# An antibody Fv at the surface of a DUF2116 family Zn-ribbon protein

A surface that mixes charged side chains, exposed backbone and small hydrophobic patches asks a binder to replace water with well-placed partners of several kinds. Such a site, formed by helices, strands and loops of a DUF2116 family Zn-ribbon domain-containing protein from a Saprospirales bacterium, was the target of an antibody Fv. Nothing was assayed; all structures and effects on binding were model predictions.

Target sequence: MCKTCMECNSPINGRADKKFCNDDCRSAWHNKSNSDANNFVRTVNKILRRNRRILHKLYQRGETAVNRERLIEEGFAFGYYTNERIAKNGHPQKYCYEVGIVEMDTRNLNLIKMNI

Starting design: VH: QVQLQQSDAELVKPGASVKISCKASGYDFTQYPIHWVKQKPEQGLEWIGYIDPSDGNAKYNEKFKGKATLTADKSSSTAYMQLNSLTSEDSAVYFCKMLDLPYWGQGTTLTVSS VL: DIVMTQSQKFMSTSLGNRVSVTCKASQNIGQSLAWFQQKPGQSPKTLIYSASSRNSGVPDRFTGSGSGTDFTLTINNVQSEDLAEYFCQQSRQLPHTFGGGTKLEIK

This is the structural model for those sequences.
């Protein structure tokens, strides 16, 4: 009686490598772990989708030369991107899916679109 | 060095069509829309529309639907504006431009004369 | 359509002075306004975007201000090369629309 179930803390008997008292406890423990990871992924994805929606709206209006204050006003979350590329001219391009930004200086940005 | 080079001035008869070109260089043509603007002497500026070279979609000022057709050729980095059924009202200078940069084409003068 | 109004069509000033070119939108456009300069016989050049952001290479003496419906382009220490027509343009909604222009003369 020297081991306890990782889910319910009940005593377990059996093999030295046994971690759960039954299949129900095993499933519950794994479901909790997967749920926490999925919640984090969903939270980040919501931010990324919101960022994309903001950039896409501005791009569709032809408002592609913007400053940081304009994006802050729209609720854009700086620091959340799907990927980054370096343009031929050396400027980093940060994308939220198919729409991205290029920082031209400390305040000024260009909106760009990925060719798909 | 970003550059927008437009085609030469055109002298055409009423009822004809014309295709004005805007060749882009010095940047990735597919990442920025190209806008078109009409300027008549003493009447100011009118926005015609834009072409998104990444997918070929265009947006038009309702006033120019049916008059103007905007296209882009990725392989030549060239945007085009076709004007149909020309009348004297279409005589103007036409510019291509990038909204987010100080770059305008040099302008293409269209003269429609009988 | 959003109507952009530049109430003064002509302005005259002397070298070194400060001038202000105004632009009024018929409805709230936030900061979605650009200013551009057109010298005689030349294509326009975008000076200011997002109401107050200078494009690269535009001198510090050009400043843009305003938000909502009332916007101003201020030219400090006017130089002879500032002889031009100045237009505003809104990009808040389609179709994009322009002001009627303000011609600046320098005595």
């Amino acid at each position: 009686m020297c081991k306890t179930c990782m889910e319910c803390n009940s005593p377990i008997n059996g093999r030295a490598d046994k971690k759960f008292c039954n299949d129900d406890c095993r499933s519950a423990w794994h479901n909790k772990s997967n749920s926490d990871a999925n919640n984090f992924v969903r939270t980040v994805n919501k931010i990324l989708r919101r960022n994309r929606r903001i950039l896409h709206k501005l791009y569709q209006r032809g408002e592609t030369a913007v400053n940081r204050e304009r994006l802050i006003e729209e609720g854009f979350a700086f620091g959340y991107y799907t990927n980054e590329r370096i343009a031929k001219n050396g400027h980093p391009q940060k994308y939220c899916y198919e729409v991205g930004i290029v920082e031209m200086d400390t305040r000024n940005l260009n909106l760009i679109k990925m060719n798909i | 060095q970003v550059q927008l080079q437009q085609s030469d001035a055109e002298l055409v008869k009423p009822g004809a069509s014309v295709k004005i070109s805007c060749k882009a260089s010095g940047y990735d043509f597919t990442q920025y829309p190209i806008h078109w603007v009409k300027q008549k002497p003493e009447q100011g500026l009118e926005w015609i529309g834009y072409i998104d070279p990444s997918d070929g979609n265009a947006k038009y000022n309702e006033k120019f639907k049916g008059k103007a057709t905007l296209t882009a050729d990725k392989s030549s980095s060239t945007a085009y504006m076709q004007l149909n059924s020309l009348t004297s009202e279409d005589s103007a200078v036409y510019f291509c431009k990038m909204l987010d940069l100080p770059y305008w084409g040099q302008g293409t003068t269209l003269t429609v004369s009988s | 359509d959003i109507v952009m109004t530049q109430s003064q069509k002509f302005m005259s000033t002397s070298l070194g002075n400060r001038v202000s070119v105004t632009c009024k939108a018929s409805q709230n456009i936030g900061q979605s306004l650009a200013w551009f300069q057109q010298k005689p016989g030349q294509s326009p050049k975008t000076l200011i975007y997002s109401a107050s952001s200078r494009n690269s290479g535009v001198p510090d003496r050009f400043t843009g201000s305003g938000s909502g419906t009332d916007f101003t382009l201020t030219i400090n220490n006017v130089q002879s090369e500032d002889l031009a027509e100045y237009f505003c343009q809104q990009s808040r909604q389609l179709p994009h629309t322009f002001g009627g222009g303000t011609k600046l003369e320098i005595k």

Numbering is sequential along each chain. H: and L: mark the binder's heavy and light chains, and unprefixed residues belong to the target. A script chose the replacements, and each trial was built on and compared with the best design so far.

## The light-chain edge

Trial 1, L:R92E, was of interest because it improved predicted binding. In CDR-L3, L:Arg92 had sat near the like charges of Arg61 and Arg70. Glutamate kept the backbone hydrogen bond to Arg61 and added a salt bridge to it, plausibly turning repulsion into attraction. The replacement was carried forward.

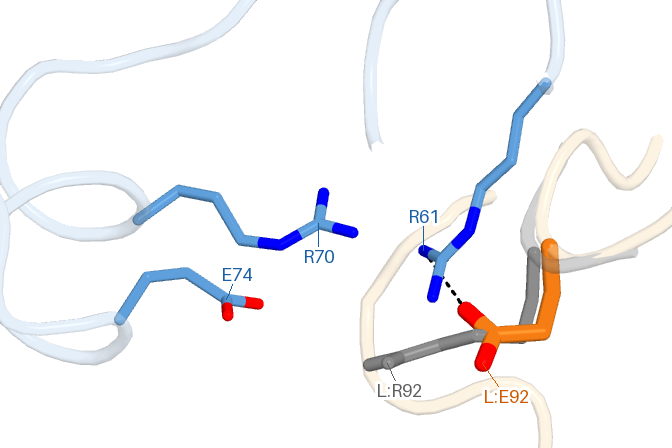
L:R92E, with the old side chain gray, the new one orange, and target Arg61, Arg70 and Glu74 blue. Only one of the repeated predictions is pictured each time, with dashes for its possible hydrogen bonds; the description keeps to bonds found in a majority of the models.

Given L:S53W in trial 2, the binder was expected to bind worse. The CDR-L2 serine had hydrogen-bonded to Asn67, and an indole may have been too bulky for that polar spot. The variant could not be placed reliably and was dropped.

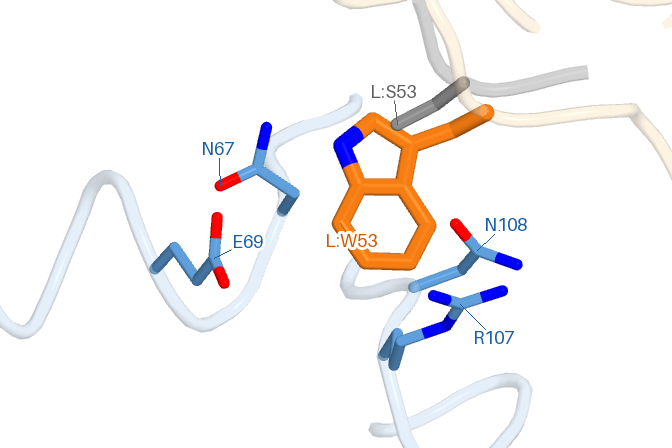
L:S53W beside Asn67, Arg107 and Asn108.

## The heavy-chain loops and their light-chain neighbours

For trial 3, H:Y32H, the prediction was a probable loss of affinity. The CDR-H1 tyrosine had rested against Thr64, Asn110 and Ile112, a surface that a smaller, more polar ring might cover less well. No dependable structure was available to check this, and tyrosine stayed.

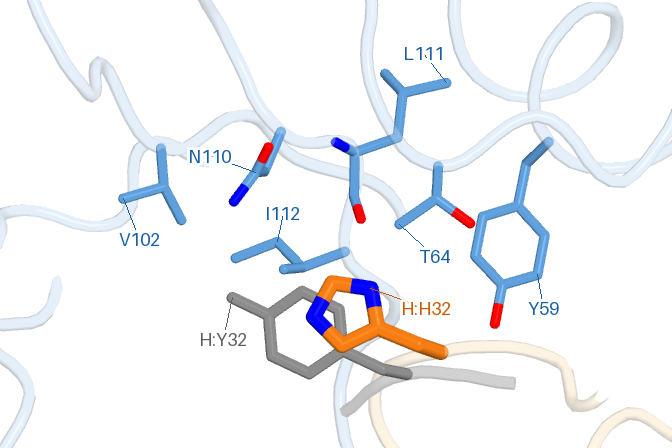
H:Y32H beside Thr64, Asn110 and Ile112.

Trial 4, H:D55Q + H:K59L + H:D100A, merited attention because it greatly impaired predicted binding. In CDR-H2, H:Asp55 had formed a salt bridge with Lys113 and H:Lys59 a hydrogen bond with Gln60, while H:Asp100 of CDR-H3 had lain against Ala65. The variant, whose pose was uncertain, was discarded with no single cause identifiable.

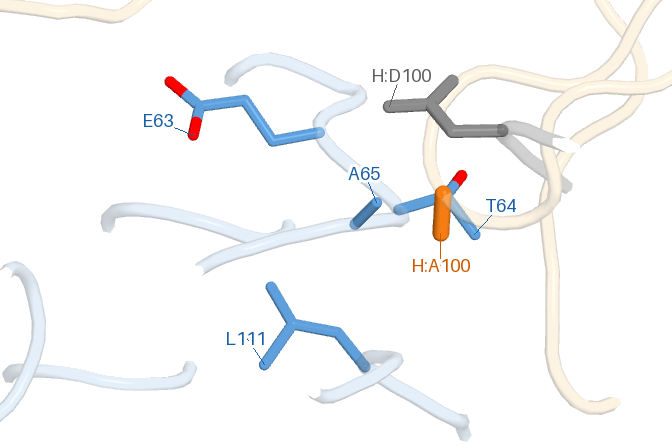
H:D100A laid onto the earlier pose, near Glu63, Thr64 and Ala65.

With H:D28N + H:D55A + L:Y49T in trial 5, the binder was expected to bind far worse. H:Asp28 had no stable contact, whereas H:Asp55 had paired with Lys113. The framework residue L:Tyr49 had covered Ala65, Val66 and Asn108 and hydrogen-bonded to the last. Threonine probably lacked that reach, but the new contacts were unresolved, and the set was dropped.

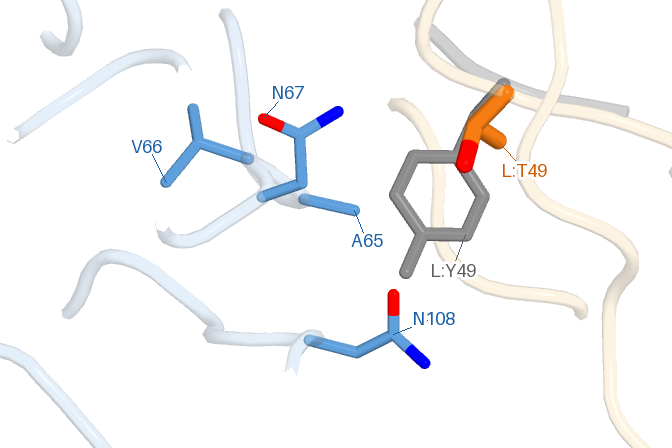
L:Y49T laid onto the earlier pose, near Ala65, Val66 and Asn108.

For trial 6, H:D28E + L:S53D + L:S91L, the model indicated a large loss of affinity. H:Asp28 had lacked a steady partner, L:Ser53 had bonded to Asn67, and L:Ser91 of CDR-L3 had grazed Arg61 and Glu63. New charge or bulk at the serines may have been unwelcome, though no reliable pose showed it. None was kept.

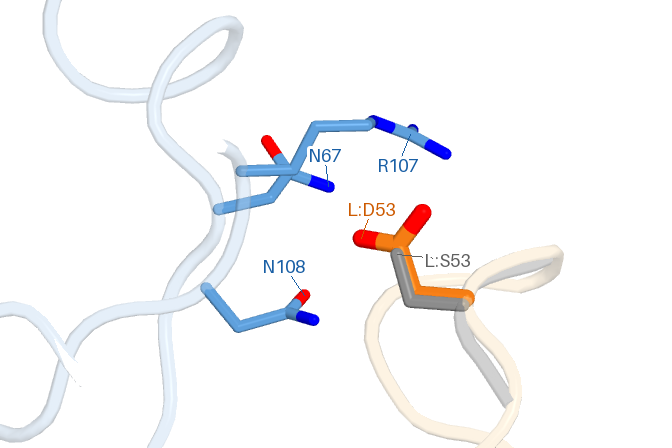
L:S53D laid onto the earlier pose, near Asn67, Arg107 and Asn108.

Trial 7, H:Y50K + H:S54R, was notable because it sharply weakened predicted binding. These CDR-H2 residues had contacted Gly62 and Lys113, respectively. Losing a ring and placing positive charge beside Lys113 were both plausible costs, but the geometry remained undetermined. The pair was rejected.

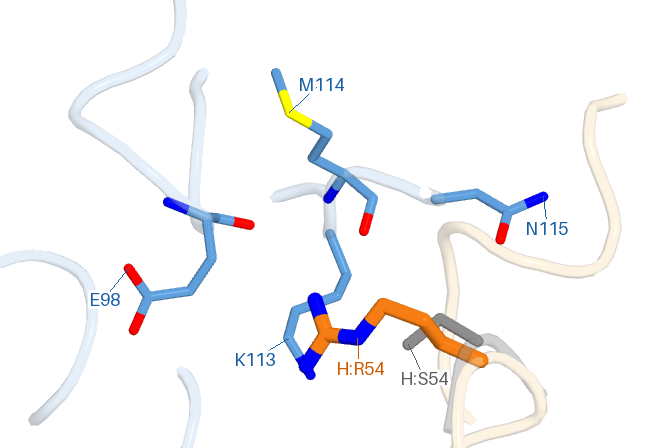
H:S54R laid onto the earlier pose, near Glu98, Lys113 and Asn115.

Given H:P33F in trial 8, the binder was expected to bind far worse. The compact CDR-H1 proline had fitted against Tyr59. Phenylalanine may have crowded this spot or altered the loop's shape, although the model settled on no pose. Proline was retained.

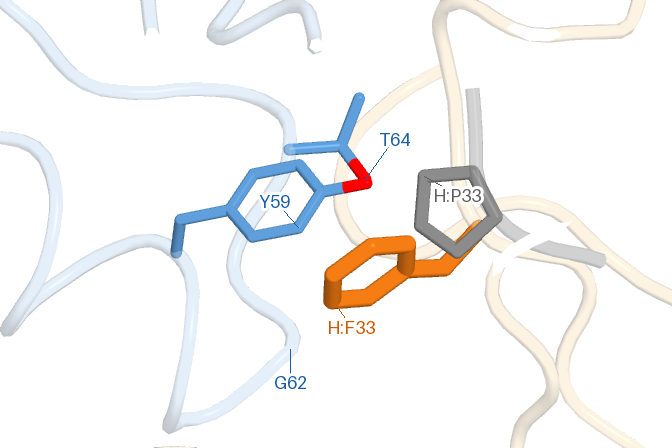
H:P33F laid onto the earlier pose, near Tyr59, Gly62 and Thr64.

## The Gly62–Thr64 loop and its flanks

For trial 9, H:L99A + L:G30R, the prediction was a large gain in affinity. In CDR-H3, leucine had brushed Thr64, and alanine lightly touched both Gly62 and Thr64. In CDR-L1, where glycine had made no lasting contact, arginine formed a salt bridge with Glu74 despite lying near Arg61 and Arg70. L:Ser32 also gained a hydrogen bond to Glu63. Relief of crowding, new polar contacts or both could have contributed, and both replacements were carried forward.

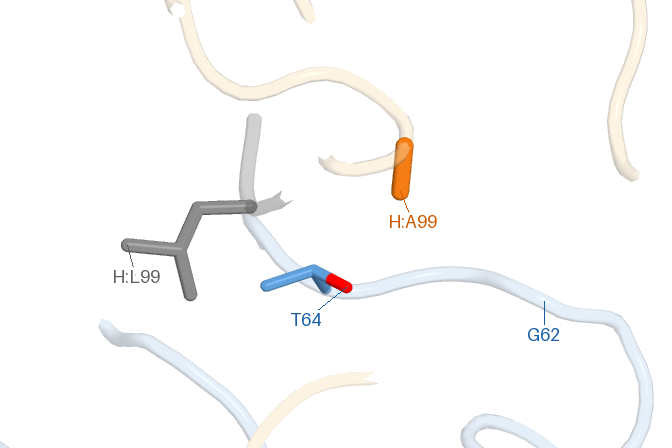
H:L99A near Gly62 and Thr64, with the old binder laid onto the new pose.

Trial 10, H:H35Y + L:S50A, was of interest because it greatly reduced predicted binding. Tyrosine preserved the CDR-H1 histidine's packing and hydrogen bond to the Gly62 backbone, and L:Ser50 had only skimmed Ala65 to Asn67. However, the contacts of H:Gln31 with Gln93, H:Tyr32 with Thr64 and H:Tyr50 with Gly62 disappeared, suggesting that the larger ring disturbed its surroundings. The pair was dropped.

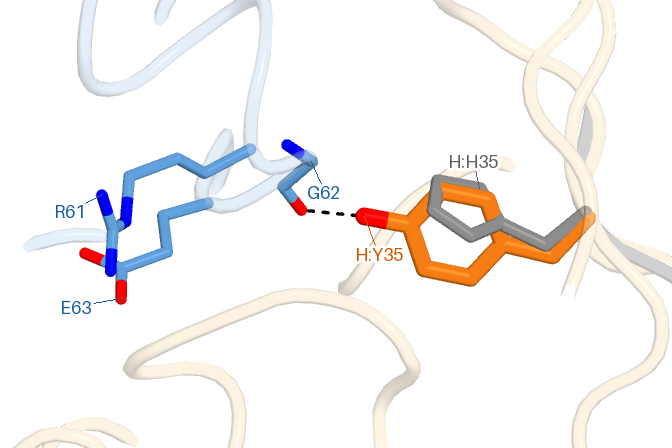
H:H35Y beside Arg61, Gly62 and Glu63.

With H:Y50F + H:S54T + L:Y49R in trial 11, the binder was expected to bind much as before. H:Phe50 still met Gly62 but lacked the hydroxyl to bond with the Gln60 backbone, and H:Thr54 stayed against Lys113. L:Arg49 exchanged the Asn108 hydrogen bond for bonds to Asn110 and the Leu109 backbone, while H:Asp55 lost its salt bridge. Gains and losses may have cancelled, and the set was not adopted.

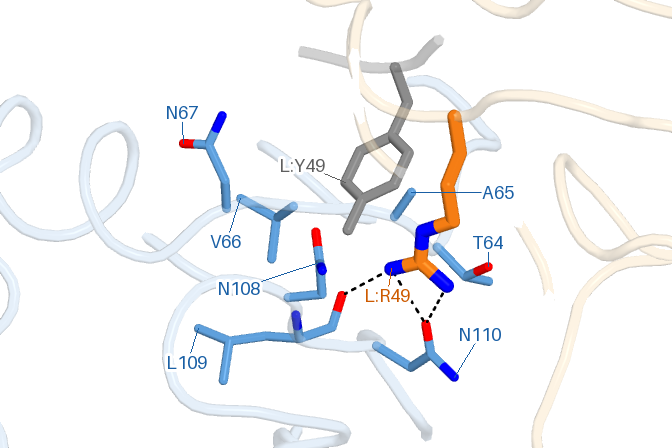
L:Y49R beside Ala65, Asn108, Leu109 and Asn110.

For trial 12, H:D55Y + L:Y49V, the model pointed to lower affinity. H:Tyr55 traded the salt bridge for packing against Lys113 and Ile116. L:Val49 reached only Ala65, giving up Val66 and Asn108, which again hinted that short side chains suited this position poorly. Neither was kept.

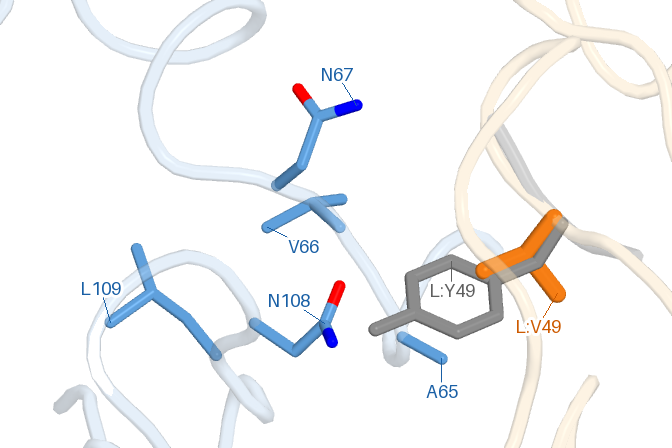
L:Y49V beside Ala65, Val66 and Asn108.

Trial 13, L:Q31D, merited attention because it left predicted binding essentially unchanged. The CDR-L1 glutamine had only grazed Glu73, whereas aspartate hydrogen-bonded to Asn67. L:Arg30 meanwhile lost both its attraction to Glu74 and its proximity to Arg61, perhaps an even exchange. Glutamine stayed.

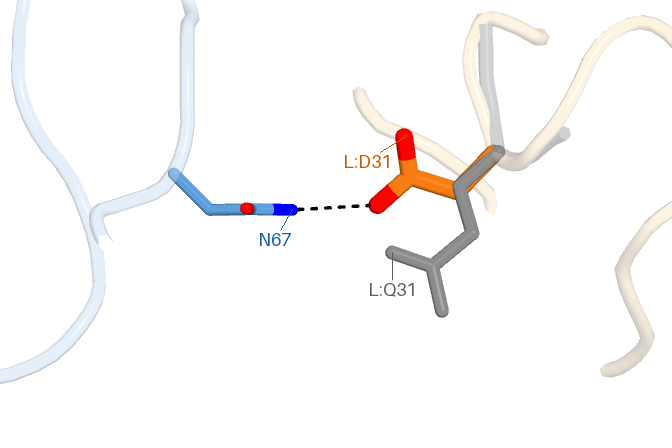
L:Q31D near Asn67, with the old binder laid onto the new pose.

Given H:D52Y in trial 14, the binder was expected to bind about equally well. The CDR-H2 aspartate had hydrogen-bonded to Tyr59 and formed a salt bridge with Lys113. Tyrosine bonded to the Tyr59 backbone and lay across Tyr59, Gly62 and Lys113, so broader packing apparently offset the lost charge pair. It was not adopted.

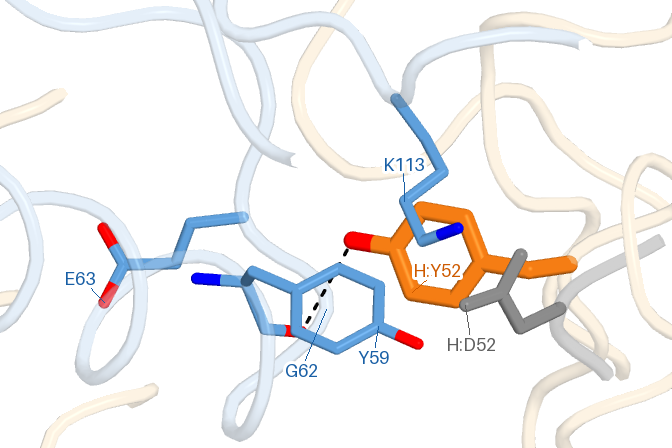
H:D52Y beside Tyr59, Gly62 and Lys113.

## CDR-H3, CDR-H1 and the target's strands

For trial 15, H:L101N, the prediction was a probable gain in affinity. The CDR-H3 leucine had leaned on Thr64, but asparagine had no persistent partner, so local contacts did not explain the result. Elsewhere, H:Pro33 gained contact with Thr64, and L:Arg30 switched its salt bridge from Glu74 to Glu73. The replacement was carried forward.

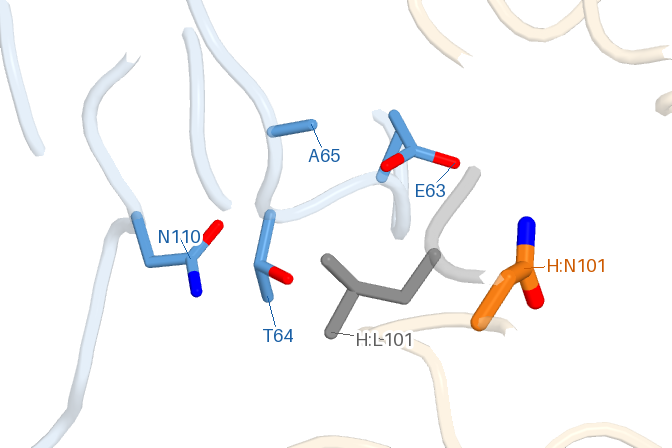
H:L101N beside Glu63, Thr64, Ala65 and Asn110.

Trial 16, H:Q31L + H:H35F + H:Y50A, was notable because it severely impaired predicted binding. H:Leu31 kept its contacts with Ile112 and the Lys113 backbone but could not reproduce glutamine's hydrogen bonds to Gln93 and Tyr95. H:Phe35 lost the bond to the Gly62 backbone, and H:Ala50 no longer held Gln60 or Gly62. Removing these polar groups together probably caused the decline, and the set was discarded.

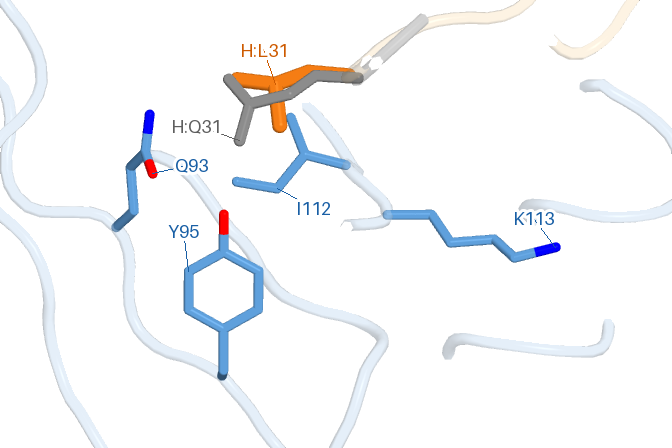
H:Q31L beside Gln93, Tyr95, Ile112 and Lys113.

With H:D55N + H:D100G + L:I29V in trial 17, the binder was expected to bind better. H:Asp100 had hydrogen-bonded to Asn110, whereas glycine bonded to Thr64 through its backbone, possibly helped by its flexibility. H:Asn55 only brushed Lys113, suggesting that the former salt bridge was dispensable here. Neither L:Ile29 nor L:Val29 steadily touched the target. All three were carried forward, with their contributions unseparated.

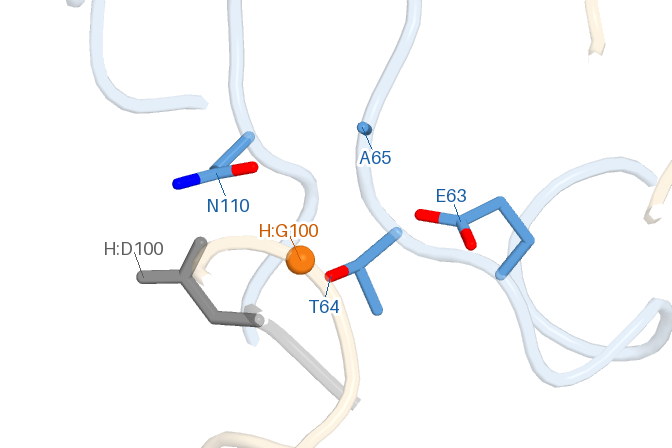
H:D100G beside Glu63, Thr64, Ala65 and Asn110.

For trial 18, H:N101L, the model indicated no real difference in affinity. Asparagine had skimmed Asn110, leucine skimmed Met104 as well, and H:Gly100 gained a backbone hydrogen bond to Glu63. The earlier advantage of asparagine may therefore have depended on its neighbours. Asparagine was retained.

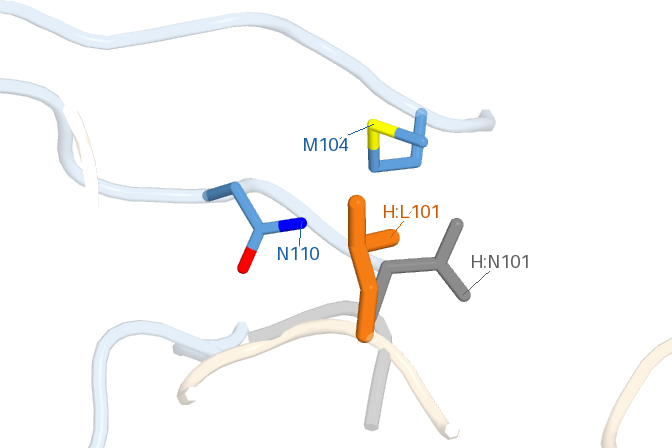
H:N101L beside Met104 and Asn110.

## The whole interface

The best design overall came from trial 17 and carried H:D55N + H:L99A + H:D100G + H:L101N + L:I29V + L:G30R + L:R92E. It was predicted to bind far better than the starting design, with a confidently modelled interface.

Final design: VH: QVQLQQSDAELVKPGASVKISCKASGYDFTQYPIHWVKQKPEQGLEWIGYIDPSNGNAKYNEKFKGKATLTADKSSSTAYMQLNSLTSEDSAVYFCKMAGNPYWGQGTTLTVSS VL: DIVMTQSQKFMSTSLGNRVSVTCKASQNVRQSLAWFQQKPGQSPKTLIYSASSRNSGVPDRFTGSGSGTDFTLTINNVQSEDLAEYFCQQSEQLPHTFGGGTKLEIK

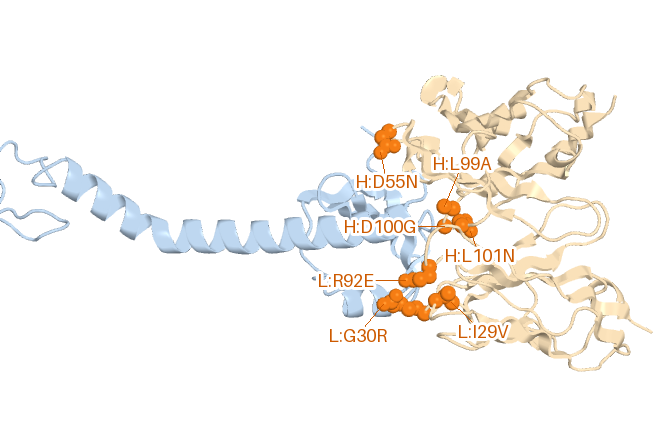
The final complex, with the target pale blue, the binder pale orange and side chains that differ from the start as orange spheres.

On the light chain, the predictions favored charges matched to the target's helical residues, most clearly L:Glu92 facing Arg61 and Arg70. L:Arg30 paired with Glu73, although its benefit was never separated from that of H:Ala99. Toward Asn108, they favored a small polar L:Ser53 and, in combined trials, a long hydrogen-bonding side chain such as L:Tyr49.

On the heavy chain, the modelled interface rested on the amide of H:Gln31 at Gln93 and Tyr95, the aromatic H:Tyr32 and the compact H:Pro33. H:His35 and H:Tyr50, joined by L:His96, supplied hydrogen bonds to the backbone from Gln60 to Gly62. Small residues at H:99 and H:100 accompanied predicted gains, while H:52 accepted aspartate or tyrosine and H:55 did not require a charge.

The predictions argued against arginine at L:92, histidine at H:32 and bulky rings at H:33 or L:53. Less firmly, because these replacements came in groups, they disfavored larger rings at H:35, loss of the ring at H:50, arginine at H:54 beside Lys113, and short side chains at L:49.